# Fitting a nanobody to a greasy, acidic site

How can a binder cover aromatic and aliphatic side chains without stranding the acidic groups beside them? That is the problem posed by this site on the UPF0102 protein ENI06_12515 from Spirochaetales. All structures and outcomes here are computed, and none has been measured.

Target sequence: MNRKGREGEAAAVKYLERNGYKVVERNFHCRRGEVDIIVRKNEELVFVEVKNWDALTIDSIEHSLNSLKKQRIIGTANYFIHCHPELKESRIRFDLIFIHGELSEIDHIENAFNGVN

Starting nanobody: QVQLQESGGGLVQAGESLRLSCAASGGTFGILNLGWFRQAPGKEREFVASISRNGNTKYAMDFVKGRFTISRDNSKNTLYLQMNSLKPEDTAVYYCAAAYLSRGLYNEEDYHYWGQGTQVTVSS

Predicted complex (target, then binder):
């Protein structure tokens, strides 16, 4: 992850913490894919993808959004829960965060991809 | 790649109603912010209404307030514009547009994807 991606992720983490989320994991990787931030709030386990709009082209963002929807984030979330059986009863949510305006602006999209069910 | 296609335009008489539709494909509709613009002959394209991914709506203040309603149906990947009490000055090509970022949404440059437009003609 380059410097702009790390800065975007850090901004997203601060935003999520301000809004009552507790960070469970960052930059989780497995064979099926990766997830930028995993947070928890109110019995929900939220898998968050962060896109720094100022660091990416529109075509690159579209490509990563399509691949996110299909299988990567669902498979990654399932593997994460398999590794953390204490979380198996959590309600699962997939969110997207766009960072823009030189890290000053955040679009938080809850349930950006309909869940694993 | 997101693709947008308007439909529902046509010729109507003043005072009548018309509903425009905009079908979206090739992307994730639920994360898009959407808008309607129009362009009358010889004029600049102008903002009509927008609806964010969260359902928040905005309207051009001067000429559409109370007569036009923007809505979306995420299960059908479709944006709508209900136009009531149509007037001859509403005659224009109407365009739907889509954007990923929710800030602004009043200006053409806020939007990344555009439909081809549908003609609405209101006779007196």
């Amino acid at each position: 992850m380059n410097r702009k991606g790390r800065e975007g992720e850090a901004a997203a983490v601060k935003y999520l913490e301000r809004n009552g989320y507790k960070v469970v994991e960052r930059n989780f990787h497995c064979r099926r894919g990766e997830v930028d931030i995993i947070v928890r709030k109110n019995e929900e386990l939220v898998f968050v993808e962060v896109k720094n709009w100022d660091a990416l082209t529109i075509d690159s963002i579209e490509h990563s959004l399509n691949s996110l929807k299909k299988q990567r984030i669902i498979g990654t979330a399932n593997y994460f829960i398999h590794c953390h059986p204490e979380l198996k009863e959590s309600r699962i949510r997939f969110d997207l965060i766009f960072i823009h305006g030189e890290l000053s602006e955040i679009d938080h999209i809850e349930n950006a991809f309909n869940g694993v069910n | 790649q997101v693709q947008l296609q308007e439909s529902g335009g046509g010729l109507v008489q003043a005072g009548e109603s018309l509903r425009l539709s905009c079908a979206a494909s090739g992307g994730t509709f639920g994360i898009l912010n959407l808008g309607w613009f129009r362009q009358a002959p010889g004029k600049e394209r102008e903002f009509v209404a927008s609806i964010s991914r969260n359902g928040n709506t905005k309207y051009a203040m001067d000429f559409v307030k109370g007569r036009f309603t923007i809505s979306r149906d995420n299960s059908k990947n479709t944006l709508y514009l209900q136009m009531n009490s149509l007037k001859p000055e509403d005659t224009a090509v109407y365009y739907c547009a889509a954007a990923y970022l929710s800030r602004g949404l009043y200006n053409e440059e806020d939007y990344h994807y555009w439909g081809q437009g549908t003609q609405v003609t209101v006779s007196s």

Numbering runs sequentially along each chain, without an antibody scheme. Every change is in the binder. Each mutant is built from and compared with the template, the best design so far, and its changes are kept only if it becomes the new template.

## Mutant 1

Q: In CDR3, Y100 touches target W53, I58, E62, L65 and F98, while H112 touches target W53 and I58. Do Y100S and H112L together sacrifice binding strength?

A: Yes, predicted strength falls sharply, and no reliable pose emerges. Removing both rings probably uncovers much of the hydrophobic patch, though their effects cannot be separated.

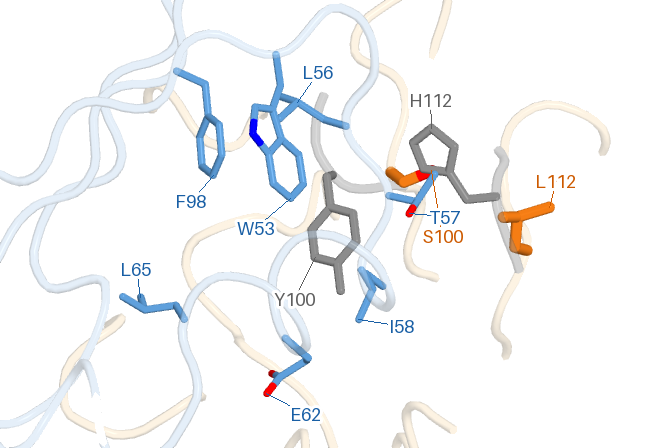
Y100S and H112L near target W53, I58, E62, L65 and F98, with old side chains gray, new ones orange and target residues blue. Here and below, any dashes link polar atoms that lie close in one sampled model; some don't hold up in repeat predictions, and the text doesn't count them.

## Mutant 2

Q: Binder R103 lies against target H100 and E105, and binder H112 against target W53 and I58. Does the R103N, H112I mutant gain or lose affinity?

A: It loses a great deal of predicted affinity, and its placement is uncertain. Both mutants that replace binder H112 fare badly, hinting that its ring matters, but neither isolates it.

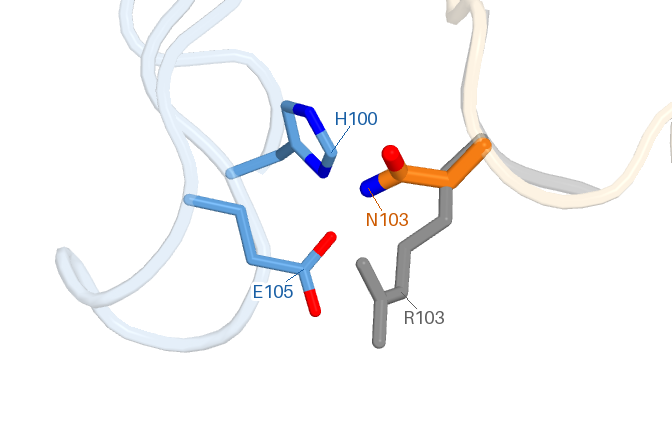
R103N, overlaid on the template's pose, near target H100 and E105.

## Mutant 3

Q: I31 in CDR1 contacts target L65, I109 and A112. Does I31L bring about stronger binding?

A: No, modelled binding weakens, with no dependable pose. Leucine is similarly greasy but branches farther from the backbone, so shape may matter here.

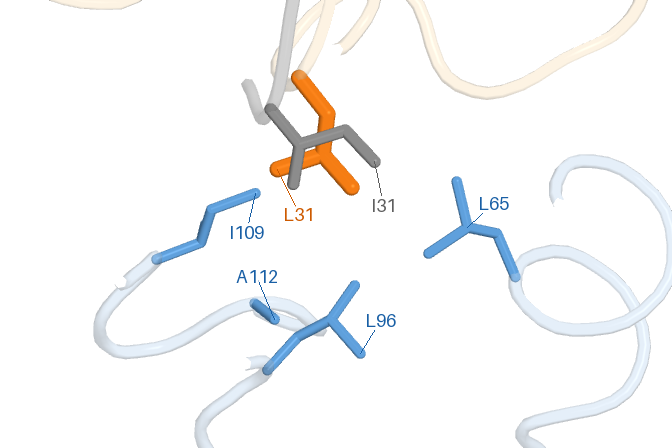
I31L near target L65, L96, I109 and A112.

## Mutant 4

Q: In CDR3, D110 has no steady target contact, and Y113 hydrogen-bonds to target E62. Should the D110R, Y113R mutant keep, gain or lose binding?

A: It is expected to gain, and becomes the template. Binder R113 forms salt bridges with target D59 and E62, while binder R110 has no lasting partner in this model. Binder Y100 adds a hydrogen bond to target E62, and binder R103 leaves target H100. Positive charge plausibly suits this acidic surface, though neither change is tested alone.

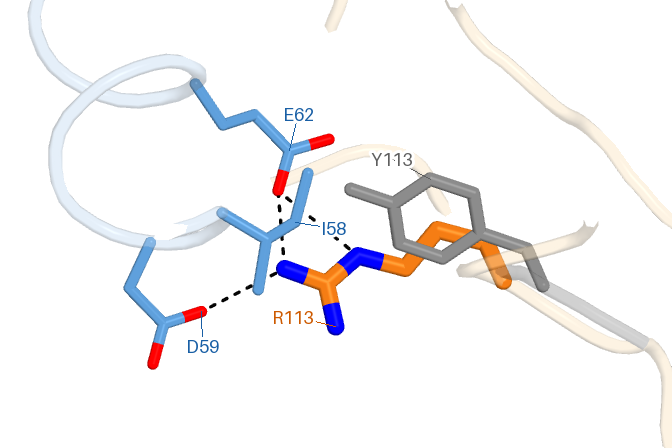
Y113R near target I58, D59 and E62.

## Mutant 5

Q: L101 in CDR3 rests against target W53, F98 and H100. Would L101R disrupt binding?

A: Yes, predicted binding suffers. Of those partners, the arginine retains only target H100. A charged tip is probably a poor match for this cluster of rings, even with acids nearby.

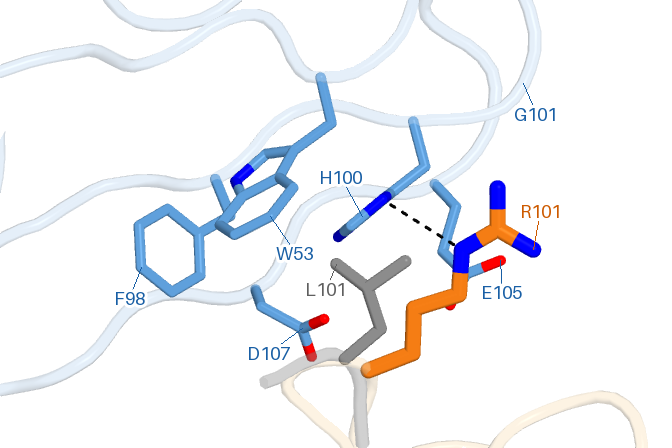
L101R near target W53, F98, H100, E105 and D107.

## Mutant 6

Q: E109 in CDR3 makes no lasting target contact. True or false: E109A would impair recognition?

A: False; predicted recognition stays about level, and the template stands. The alanine finds no partner either, so removing this acid seems to matter little.

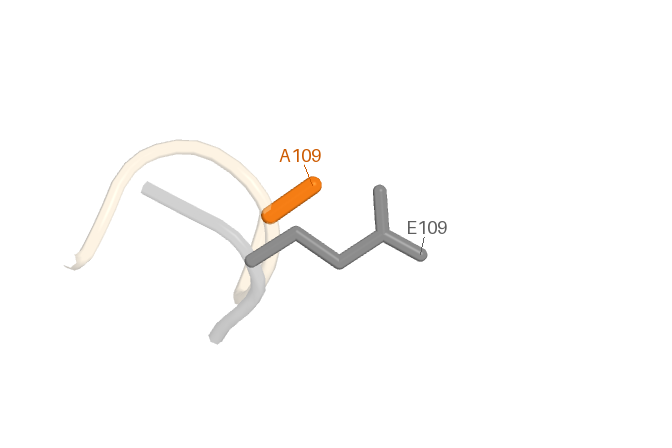
E109A, with no target residue close enough to draw.

## Mutant 7

Q: T28 in CDR1 has no stable hold on the target. Does T28M sacrifice binding strength?

A: No, computed strength improves, and this becomes the template. The methionine reaches target F113 and V116. Its longer, flexible, nonpolar chain probably covers greasy surface that threonine cannot reach.

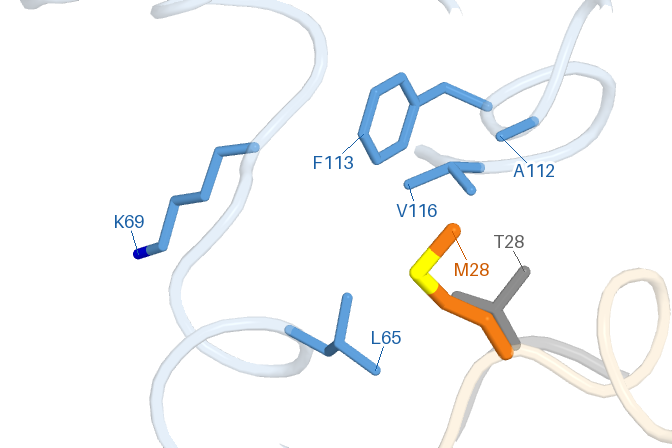
T28M near target L65, F113 and V116.

## Mutant 8

Q: Binder L101 touches target W53, F98 and H100. Does L101F gain or lose affinity?

A: It gains predicted affinity and is the new template. Phenylalanine keeps the same partners, and its flat ring may fit them better.

Elsewhere, the backbone of binder G26 hydrogen-bonds to target N66, binder I31 meets target F98, and binder R53 recovers its original salt bridge with target D107. Binder Y100 loses target I58, and binder H112 loses target W53. Some benefit may therefore come from a wider resettling.

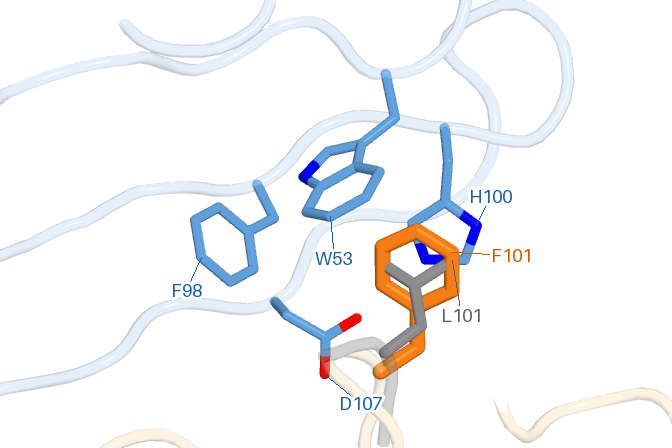
L101F near target W53, F98 and H100.

## Mutant 9

Q: K58 in CDR2 has no regular partner on the target. Does K58L bring about stronger binding?

A: No, modelled binding roughly matches the template, which stays. The leucine also makes no steady contact, so its hydrophobicity apparently goes unused.

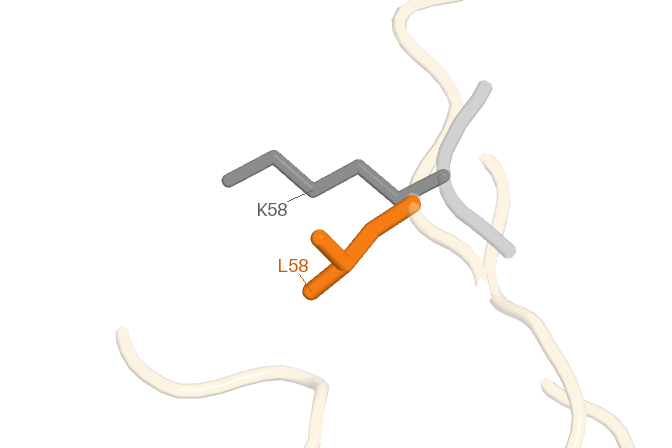
K58L, with no target residue in drawing range.

## Mutant 10

Q: Binder E109 still lacks a target partner. On the present template, should E109A keep, gain or lose binding?

A: It is expected to keep about the same binding, and is not adopted. The alanine again stays clear of the target.

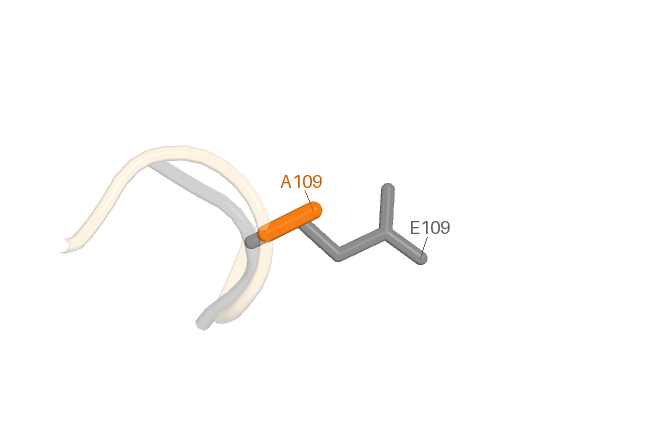
E109A, with no target residue near enough to show.

## Mutant 11

Q: Binder F101 sits against target W53, F98 and H100. Would F101N disrupt binding?

A: Yes, predicted binding is badly disrupted, and no trustworthy pose is found. A small polar amide probably cannot cover those rings. At this position, phenylalanine outdoes leucine, while arginine and asparagine each fall below their templates, suggesting a need for nonpolar bulk.

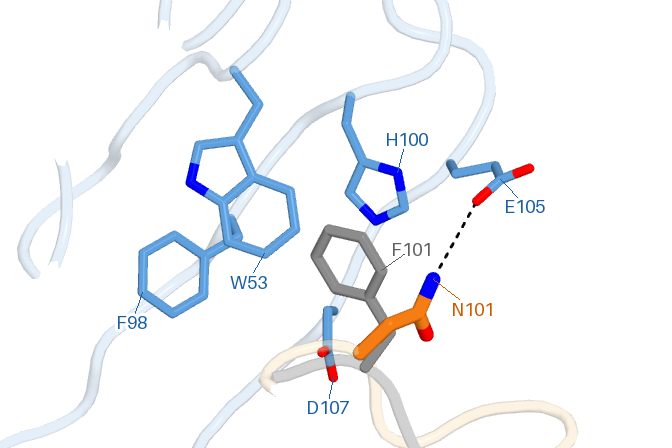
F101N near target W53, F98 and H100.

## Mutant 12

Q: Neither A99 nor Y106, both in CDR3, steadily touches the target. True or false: A99S with Y106E would impair recognition?

A: False; predicted recognition improves, and both enter the template. Neither new residue makes a steady contact. Binder H112 regains target W53, while binder F101 loses target F98. These contacts do not explain the gain; an effect on loop shape is possible, from either change or both.

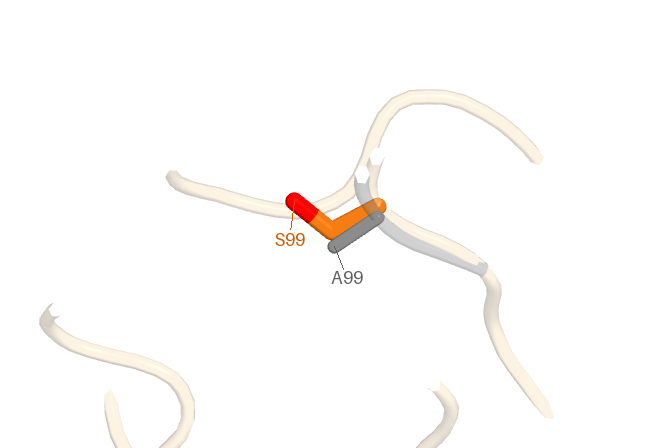
A99S, with no target residue close enough to draw.

## Mutant 13

Q: Binder S102 hydrogen-bonds to target D107 through backbone and side chain, and binder R110 by now forms a salt bridge with target E105. Do S102P and R110F sacrifice binding strength?

A: Yes, computed strength drops steeply, leaving no convincing pose. Proline lacks both the hydroxyl and the backbone NH, and phenylalanine cannot pair with an acid. Either loss could be responsible, as could proline's constraint on the loop.

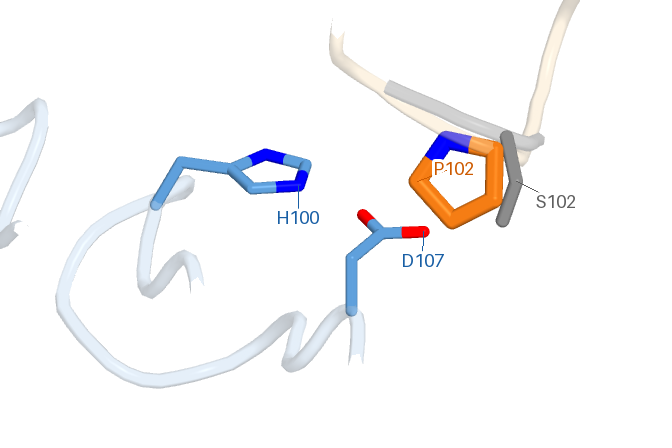
S102P, overlaid on the template's pose, near target H100 and D107.

## Mutant 14

Q: Binder Y100 contacts target W53, E62 and F98, with a hydrogen bond to that glutamate. Does Y100W gain or lose affinity?

A: It loses predicted affinity. Tryptophan keeps those interactions and adds target L65, but binder M28, H112 and R113 lose their packing against target F113, W53 and I58, respectively. The larger ring may gain its own contact by displacing other parts of the interface.

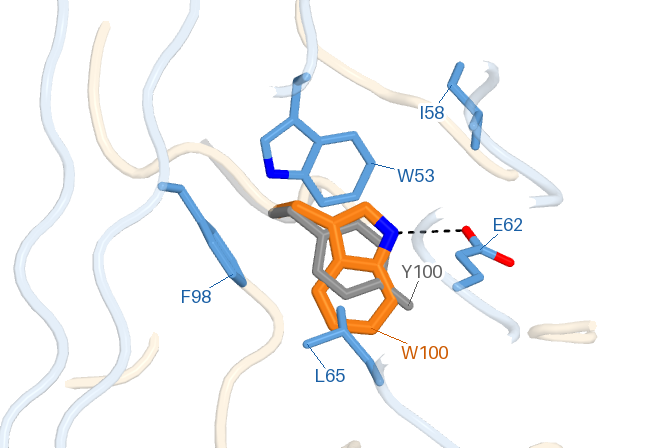
Y100W near target W53, I58, E62, L65 and F98.

## Mutant 15

Q: L34 in CDR1 and K58 in CDR2 have no lasting target contacts. Does L34M with K58L bring about stronger binding?

A: No, modelled binding is about equal, and the template stays. Neither replacement engages the target, which probably explains the indifference.

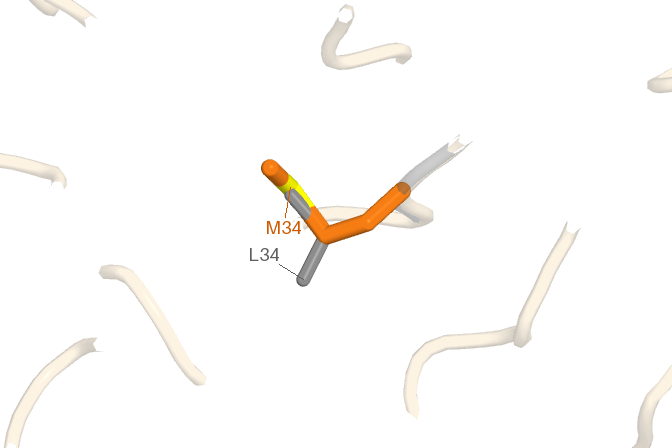
L34M, with no target residue in drawing range.

## Mutant 16

Q: Binder L34 and E109 both lack steady target partners. Should the L34M, E109A mutant keep, gain or lose binding?

A: It is expected to keep roughly the same binding, and is set aside. Neither new side chain finds a partner. Binder Q1 gains a hydrogen bond to target D59, without evident benefit.

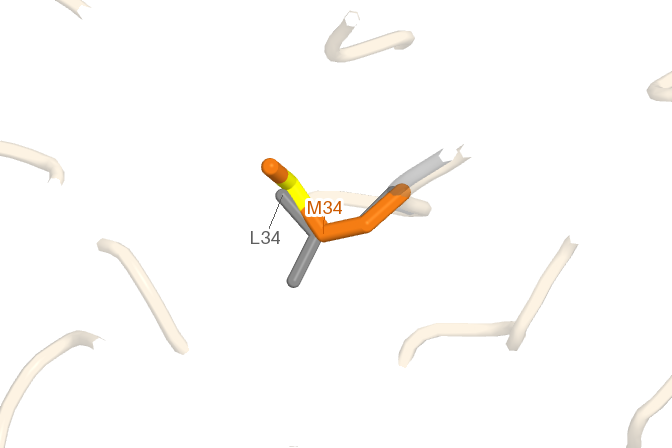
L34M, with no target residue near enough to show.

## Mutant 17

Q: Binder K58 remains off the interface. Would K58L alone disrupt this template's binding?

A: No, predicted binding looks undisturbed, and the template is retained. As before, the leucine has no steady target contact.

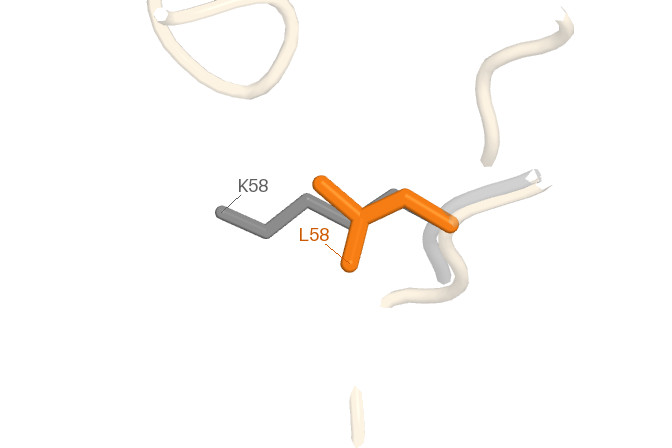
K58L, with no target residue close enough to draw.

## Mutant 18

Q: Binder K58 and E109 have no stable target contacts. True or false: K58L with E109A would impair recognition?

A: False; computed recognition holds about steady, and the template stands. Both replacements stay off the interface, and the pair seems as neutral as each change alone.

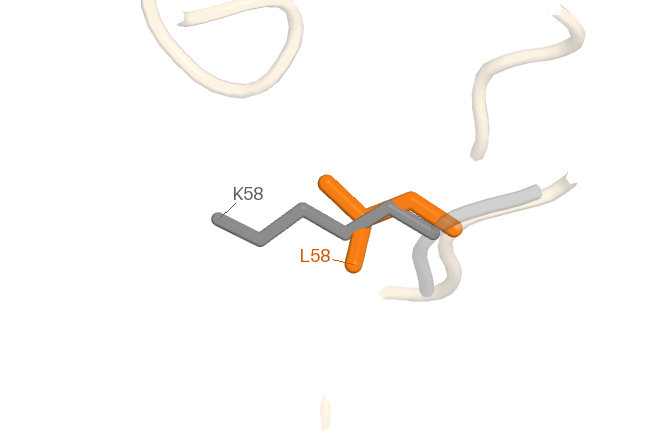
K58L, with no target residue in drawing range.

## What this target wants

The best design is mutant 12, which carries T28M, A99S, L101F, Y106E, D110R and Y113R. It is predicted to bind far better than the starting nanobody, with a confidently modelled interface.

Final nanobody: QVQLQESGGGLVQAGESLRLSCAASGGMFGILNLGWFRQAPGKEREFVASISRNGNTKYAMDFVKGRFTISRDNSKNTLYLQMNSLKPEDTAVYYCAASYFSRGLENEERYHRWGQGTQVTVSS

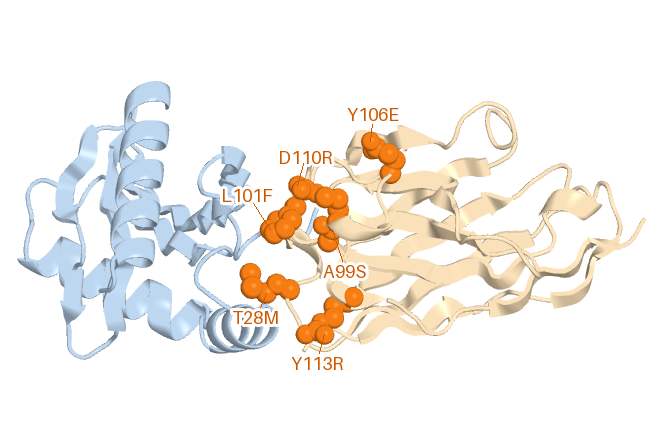
The final complex, with the target pale blue, the binder pale orange and side chains that differ from the start as orange spheres.

The predictions favor well-fitted rings at the center of CDR3. Binder Y100 covers target W53 and F98 and hydrogen-bonds to target E62, binder F101 meets target W53 and H100, and binder H112 meets target W53 and I58. In CDR1 they favor nonpolar chains: M28 against target L65 and F113, and I31 against target L96 and I109.

Around this core, the favored design answers acids with arginines and hydrogen-bond donors. Binder R113 pairs with target D59 and E62, binder R110 with target E105, and binder R53 and S102 with target D107. Binder R103 hydrogen-bonds to the backbone of target I106. None of these polar side chains is tested alone.

The predictions argue against asparagine or arginine at binder position 101, tryptophan at 100 and leucine at 31, and against paired changes that strip away the central rings or the acids' partners. The changes tried at binder positions 34, 58 and 109 offer little. Binder S99 and E106 are favored together, for reasons the contacts leave unexplained.